The target was a DUF4316 domain-containing protein.

Target sequence: MNQYIFILNEMGERITSIVDNTVTKEQLLTTAKEQWPDAADYIYSENGDNMLDEFMKGKFYVDGKFVEPQAKEPTKAEKIAEIRNYYNGRFETLEQMLLRRRLINGDITDLQDQFKKLNQEMVLKIKAVK

Starting minibinder sequence: MRIRLYYDRAKGYWRVVAVLPSGVRIVSEFKTFRQARRAFLELAARKGAPDKIPRFDEEREEFVIVVD

A model of the two together, with the target as the first chain:
């Protein structure tokens, strides 16, 4: 049993949620408005797990009702971009580690192996996109 | 504070998690990485770190931004 504030944009799409059973509704609502003052709506639920399930199905919350937005499957290009964004984040971290190792003339073999594995993993995931 | 972005394998969705100085928890769940990453970066920007590059923690399999 979890109390939620669901934070919505103008279309009723959930931007984010906050969950905390240790504070009052007033404190949770105040926090939501302070942290996301530009949000279009703040929906409180004392037991919000059911509402979360509806949002996770991709529904919007408009005028007190869950509605289906215009359903849109991601294109192949959008799916590939998501995979690339994930792996680019990991590559950036690995590159910073390589730079630090090179500055102290450290062994980079394990980092090179990680780069090869990550790249192979990314390629396989991209190939599997339908 | 630490803003964390990771995939919850048990639940099958992505999470953005942070604890505010007040103790209130931000826990946002998303079906796709794209949605979660957007929320993650937006939260970091709201906390004064719009240009920080997320670090990836290999042991925890999560992206992290630390906000001072």
């Amino acid at each position: 049993m979890n109390q939620y504030i669901f934070i919505l944009n103008e279309m009723g799409e959930r931007i984010t949620s906050i969950v905390d059973n240790t504070v009052t509704k007033e404190q949770l609502l105040t926090t939501a408005k302070e942290q996301w003052p530009d949000a279009a709506d703040y929906i409180y639920s004392e037991n919000g797990d059911n509402m979360l399930d509806e949002f996770m199905k991709g529904k919007f919350y408009v005028d007190g009702k869950f509605v289906e937005p215009q359903a849109k499957e991601p294109t192949k290009a959008e799916k590939i971009a998501e995979i690339r964004n994930y792996y680019n984040g990991r590559f950036e971290t690995l590159e910073q580690m390589l730079l630090r190792r090179r500055l102290i003339n450290g062994d980079i073999t394990d980092l090179q192996d990680q780069f090869k594995k990550l790249n192979q993993e990314m390629v396989l995931k991209i190939k599997a996109v339908k | 504070m630490r803003i964390r972005l990771y995939y919850d394998r048990a639940k099958g969705y992505w999470r953005v998690v942070a604890v505010l100085p007040s103790g209130v928890r931000i826990v946002s769940e998303f079906k796709t990485f794209r949605q979660a990453r957007r929320a993650f970066l937006e939260l970091a920007a709201r906390k004064g770190a719009p240009d920080k590059i997320p670090r990836f923690d290999e042991e925890r399999e999560e992206f992290v931004i630390v906000v001072d």

All structures and mutation effects described here were computed, not measured.

## Candidate 1: V24I

Val24, on the binder's third strand, rested against the target's Val23 and Thr31. With V24I, predicted affinity was essentially preserved. Isoleucine touched the same residues, so its extra carbon apparently added little here. The starting design remained the template, the best design so far and the basis for the next mutation.

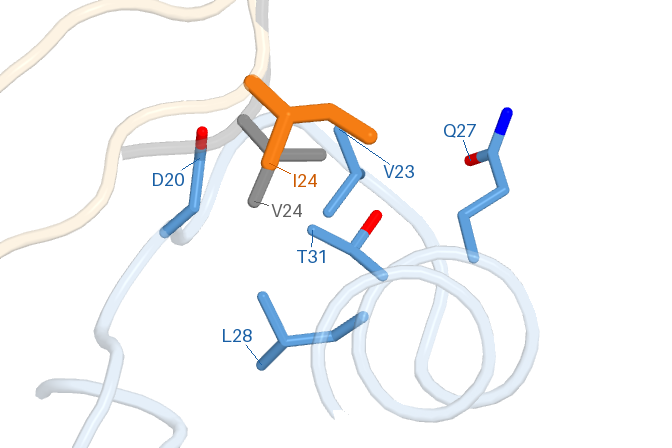
V24I beside target Val23 and Thr31, with the old side chain gray, the new one orange and target residues blue. Dashes in these pictures mark polar contacts in a single prediction; the description keeps to bonds found in a majority of the models.

## Candidate 2: R46H

Arg46, on the binder's helix, hydrogen-bonded to the backbone of target Gln35, lay against Trp36 and formed a salt bridge with Asp38. The prediction for R46H was a decline from the template. No reliable pose emerged, so losing the salt bridge was only a possible explanation.

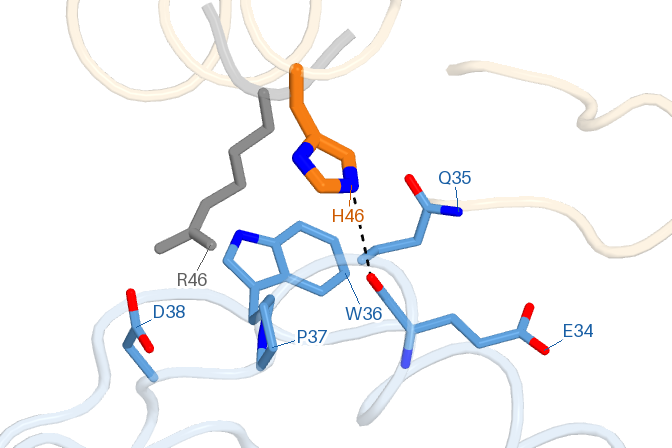
R46H near target Gln35, Trp36 and Asp38.

## Candidate 3: V24Y+E29W

On the binder's third strand, Val24 touched target Val23 and Thr31, while Glu29 touched target Met56 and made a backbone hydrogen bond to Arg14. Following V24Y+E29W, modelled affinity decreased sharply. The binder could not be placed with confidence. Either bulky ring might have crowded the interface, but this pair could not separate their effects.

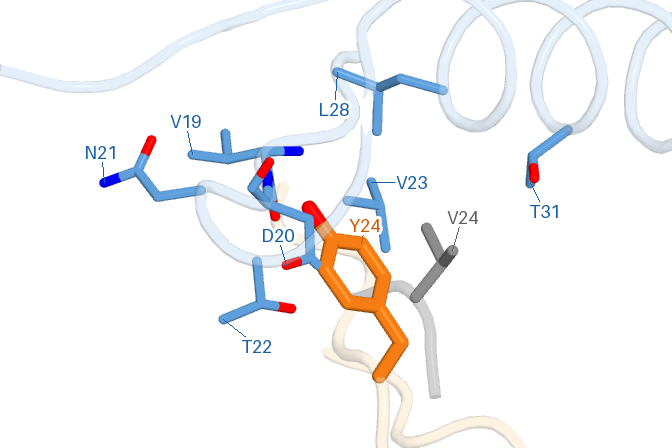
V24Y near target Val23 and Thr31, with the variant laid onto the earlier design's pose.

## Candidate 4: R25H

The binder's Arg25, also on the third strand, used its backbone to hydrogen-bond with target Val19 and Asp20. When R25H was made, predicted affinity held roughly steady. Histidine kept the backbone bond to Asp20 and added packing and another hydrogen bond there. The Val19 bond disappeared, as did a salt bridge from binder Arg38 to target Glu13, so gains and losses may have cancelled.

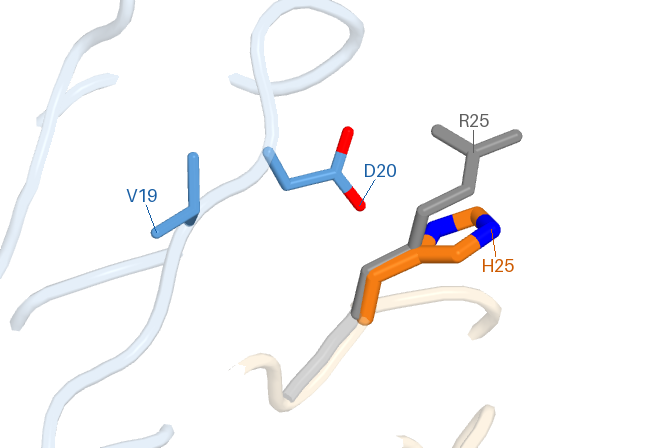
R25H beside target Val19 and Asp20.

## Candidate 5: V27S

Further along that binder strand, Val27 leaned on target Val19. V27S brought no real departure from the template's computed affinity. Serine only grazed target Ser17, Ile18 and Val19. Nearby contacts shifted, perhaps compensating for one another: binder Arg25 lost its backbone bond to target Val19 but packed against Asp20, and binder Glu29 exchanged contact with target Met56 for a hydrogen bond to Ser17. The starting design was still the template.

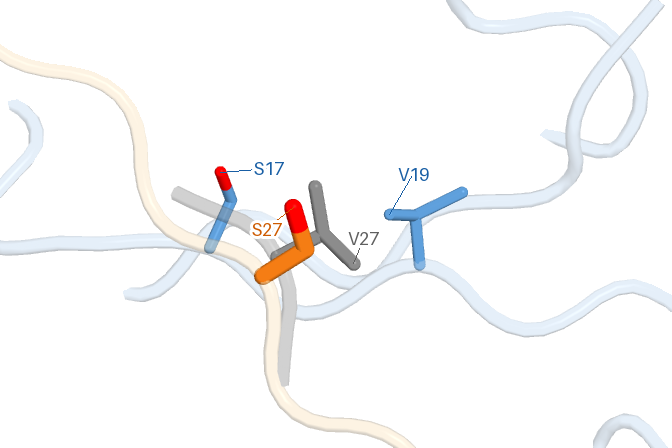
V27S beside target Ser17 and Val19.

## Candidate 6: V24I+R46H

Binder Val24 contacted target Val23 and Thr31, and binder Arg46 engaged target Gln35, Trp36 and Asp38. Following V24I+R46H, predicted affinity increased greatly, and this candidate became the template.

Ile24 now nestled among target Ile18, Asp20, Leu28 and Thr31. His46 gave up the salt bridge but kept arginine's other contacts and added a hydrogen bond to target Trp36. Binder Val27 gained backbone pairing with target Ser17, and binder Glu29 gained bonds to target Tyr4 and Arg14, although the binder's Arg25 and Ser28 lost hydrogen bonds. Separately, one mutation had been neutral and the other harmful. Together they probably allowed a seating of the binder that neither supported alone.

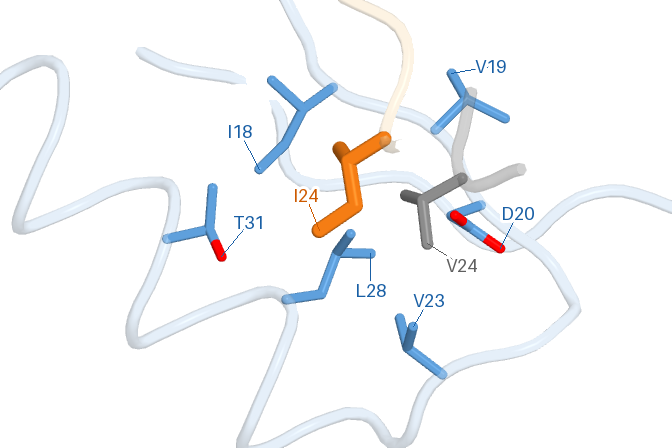
V24I among target Ile18, Asp20, Leu28 and Thr31.

## Candidate 7: K31F

Lys31, in the loop after the binder's third strand, lay against target Met56. With K31F, modelled affinity climbed, and the mutation was carried forward. Phenylalanine touched the same methionine, whose nonpolar, sulfur-containing side chain likely suited an aromatic ring better than a charged lysine. Elsewhere, binder Glu58 gained a hydrogen bond to target Gln114.

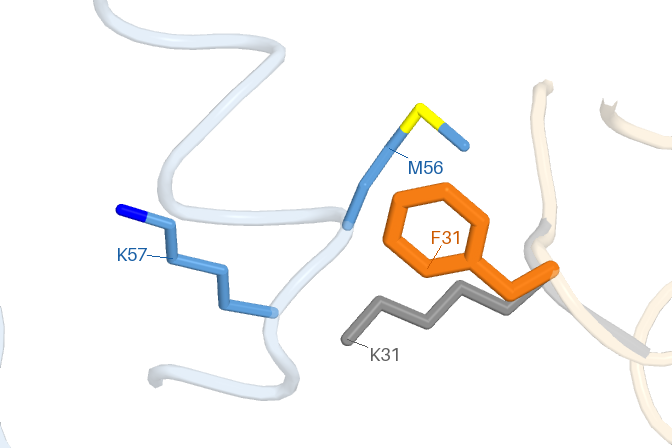
K31F near target Met56 and Lys57, with the old binder laid onto the new pose.

## Candidate 8: F30R

Phe30, ending the binder's third strand, only brushed target Arg14 and Met56. The prediction for F30R was an improvement, and it joined the template. Arginine hydrogen-bonded to the backbone of target Arg14 and Ile15, while binder Val27 and Ser28 gained bonds to target Thr16. These apparently outweighed both the nearby positive charge of Arg14 and the loss of contacts with target Thr93 and Gln114.

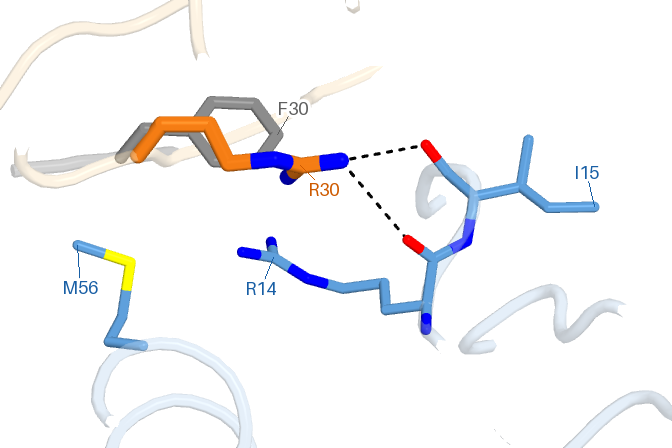
F30R beside target Arg14, Ile15 and Met56.

## Candidate 9: I26Q+F33T

Ile26, on the binder's third strand, touched target Trp36. Phe33, on its helix, lay against target Asn85 and Tyr86 and made a backbone hydrogen bond to Glu82. After I26Q+F33T, expected affinity fell far below the template's.

Gln26 touched target Thr16 and Trp36, while Thr33 kept both packing partners and bonded to the backbone of target Tyr86 instead of to Glu82. Binder His46 lost its hydrogen bond to Trp36. Burying polar groups in place of hydrophobic ones may have been costly, but neither mutation could be blamed individually.

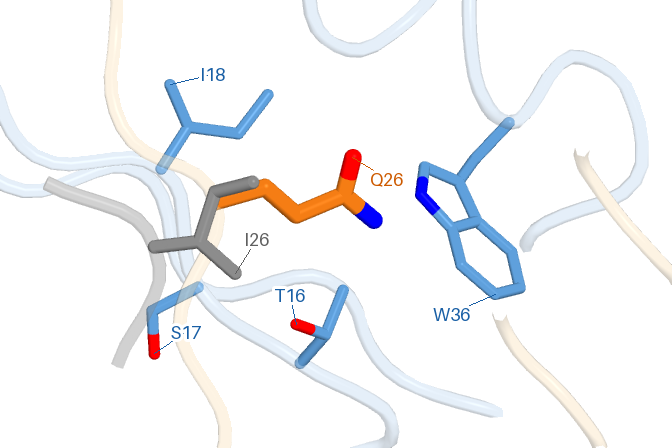
I26Q near target Thr16, Ile18 and Trp36.

## Candidate 10: R34N

Arg34, on the binder's helix, scarcely reached target Glu82 in the template. When R34N was made, predicted affinity was largely preserved. Asparagine found no lasting target contact, suggesting that this position contributed little. The template kept arginine.

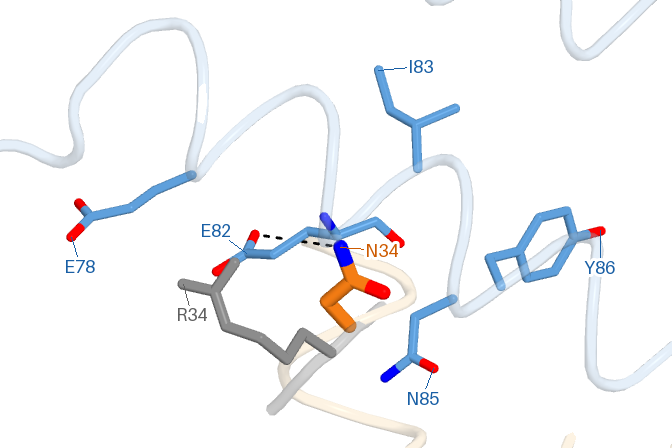
R34N with target Glu82, Asn85 and Tyr86.

## Candidate 11: E29W

Binder Glu29 by now hydrogen-bonded to target Tyr4, held Arg14 through a salt bridge and a backbone bond, and touched Leu52 and Met56. E29W gave a steep predicted decline from the template, with no dependable pose. Tryptophan probably could not replace the carboxylate's polar bonds and may have been too large. This mutation could also have contributed to the result for V24Y+E29W, though that template differed.

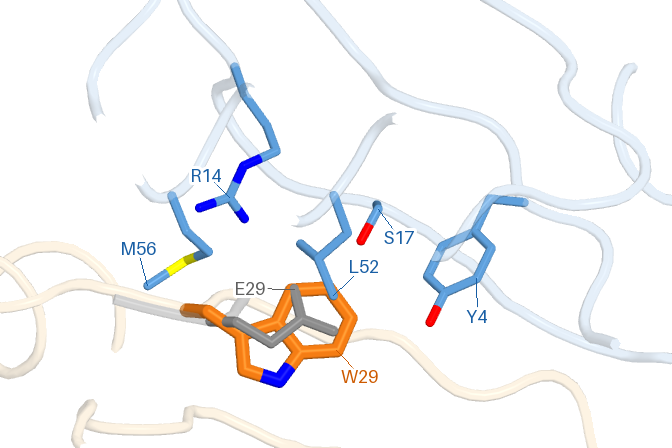
E29W among target Tyr4, Arg14, Leu52 and Met56.

## Candidate 12: F56Y

Phe56, on the binder's fourth strand, rested against target Arg90. Following F56Y, computed affinity was roughly maintained, and the template stayed unchanged. Tyrosine made no persistent target contact, so the original packing was probably worth little.

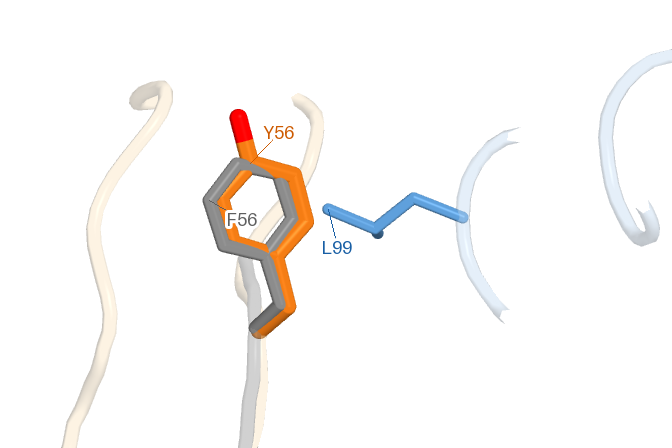
F56Y with target Leu99, the old binder laid onto the new pose.

## Candidate 13: H46N

On the binder's helix, His46 hydrogen-bonded to the backbone of target Gln35 and both bonded to and lay against Trp36. With H46N, predicted affinity dropped. Asparagine hardly reached either residue, and binder Leu43 also lost contact with Trp36. The smaller amide seemed unable to supply histidine's reach and ring surface.

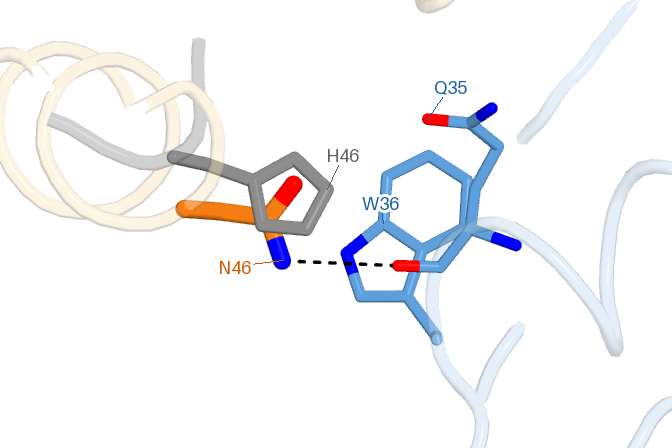
H46N beside target Gln35 and Trp36.

## Candidate 14: L20Y

Leu20, on the binder's second strand, sat against target Gln35. The modelled result of L20Y was a large decline from the template. The pose was too uncertain for contacts to explain this, although a long, rigid ring may not have fitted against the target's helix.

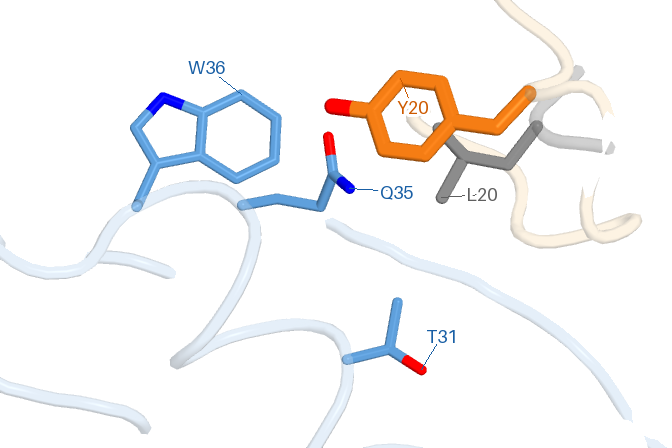
L20Y near target Thr31, Gln35 and Trp36, with the variant laid onto the earlier design's pose.

## Candidate 15: H46Y

The template still held His46, with its hydrogen bonds to target Gln35 and Trp36. Following H46Y, predicted affinity decreased. Tyrosine kept the bond to the Gln35 backbone and packed against both residues, but the hydrogen bond to Trp36 vanished, as did binder Leu43's contact with it. A larger ring was apparently an incomplete substitute.

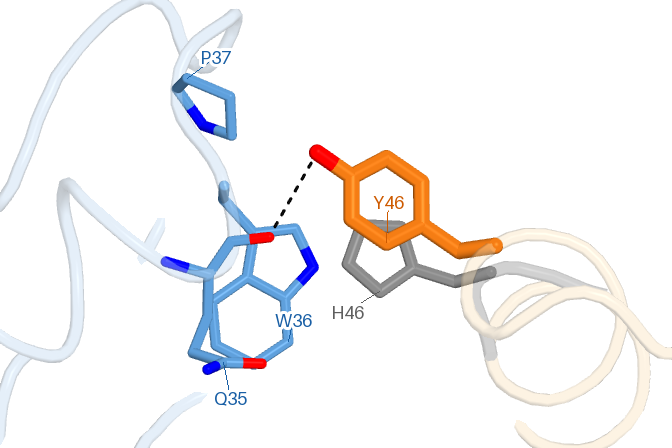
H46Y beside target Gln35, Trp36 and Pro37.

## Candidate 16: H46L

Binder His46 offered target Gln35 and Trp36 a combination of polar bonding and packing. When H46L was made, expected affinity fell steeply. Leucine still touched Trp36 but formed neither hydrogen bond, and binder Leu43 again lost its contact there. Leucine's larger penalty than asparagine's or tyrosine's suggested that this site preferred a side chain with a polar group.

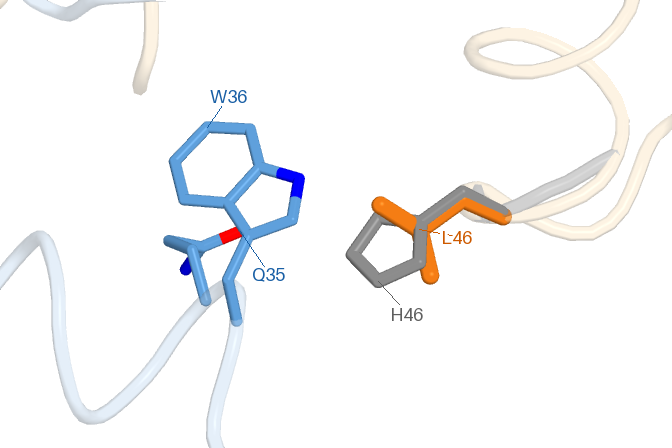
H46L beside target Gln35 and Trp36, with the old binder laid onto the new pose.

## Candidate 17: F56L+E58R

Binder Phe56 touched target Arg90, and Glu58, in the following binder loop, formed a salt bridge with it. F56L+E58R produced no clear departure from the template's predicted affinity and was not kept. Neither new residue held a steady target contact, while binder Arg25 gained packing against target Val19. Tolerance of even a charge reversal suggested that this edge of the interface mattered little.

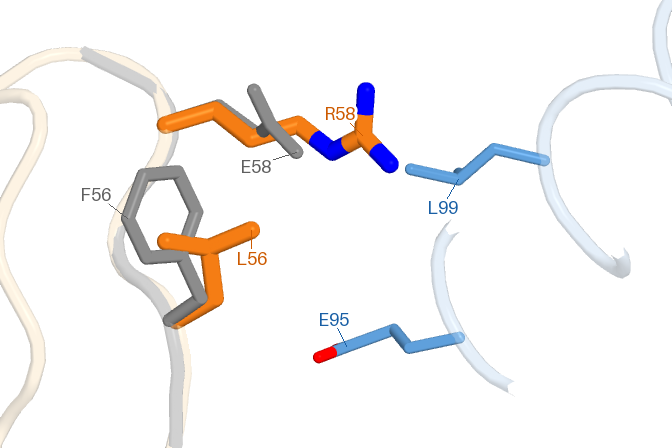
F56L+E58R with target Glu95 and Leu99, the old binder laid onto the new pose.

## What the predictions favored

The best design overall was candidate 8, carrying V24I+F30R+K31F+R46H. It had a confidently modelled interface and far better predicted affinity than the start.

Final sequence: MRIRLYYDRAKGYWRVVAVLPSGIRIVSERFTFRQARRAFLELAAHKGAPDKIPRFDEEREEFVIVVD

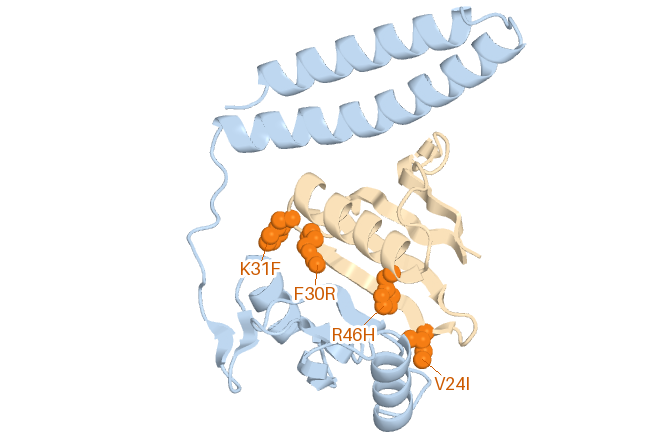
The whole final complex, with the target pale blue, the binder pale orange and side chains that differ from the start as orange spheres.

The predictions favored a binder whose third strand paired with the backbone of target Ser17 and Val19. Along that strand, they preferred an acidic Glu29 for target Tyr4 and Arg14, and a hydrogen-bond donor, Arg30, for the backbone of target Arg14 and Ile15. An aromatic Phe31 just beyond it suited target Met56. The binder's branched, hydrophobic Ile24 and compact, polar His46 ring helped as a pair, the first near target Ile18 and Leu28, the second at Gln35 and Trp36.

The predictions argued against tryptophan at binder position 29, tyrosine at 20, and replacing His46 with asparagine, tyrosine or especially leucine. They also disfavored making the binder's hydrophobic Ile26 and Phe33 polar together. Binder positions 25, 27, 34, 56 and 58 tolerated the substitutions tried, with no predicted gain.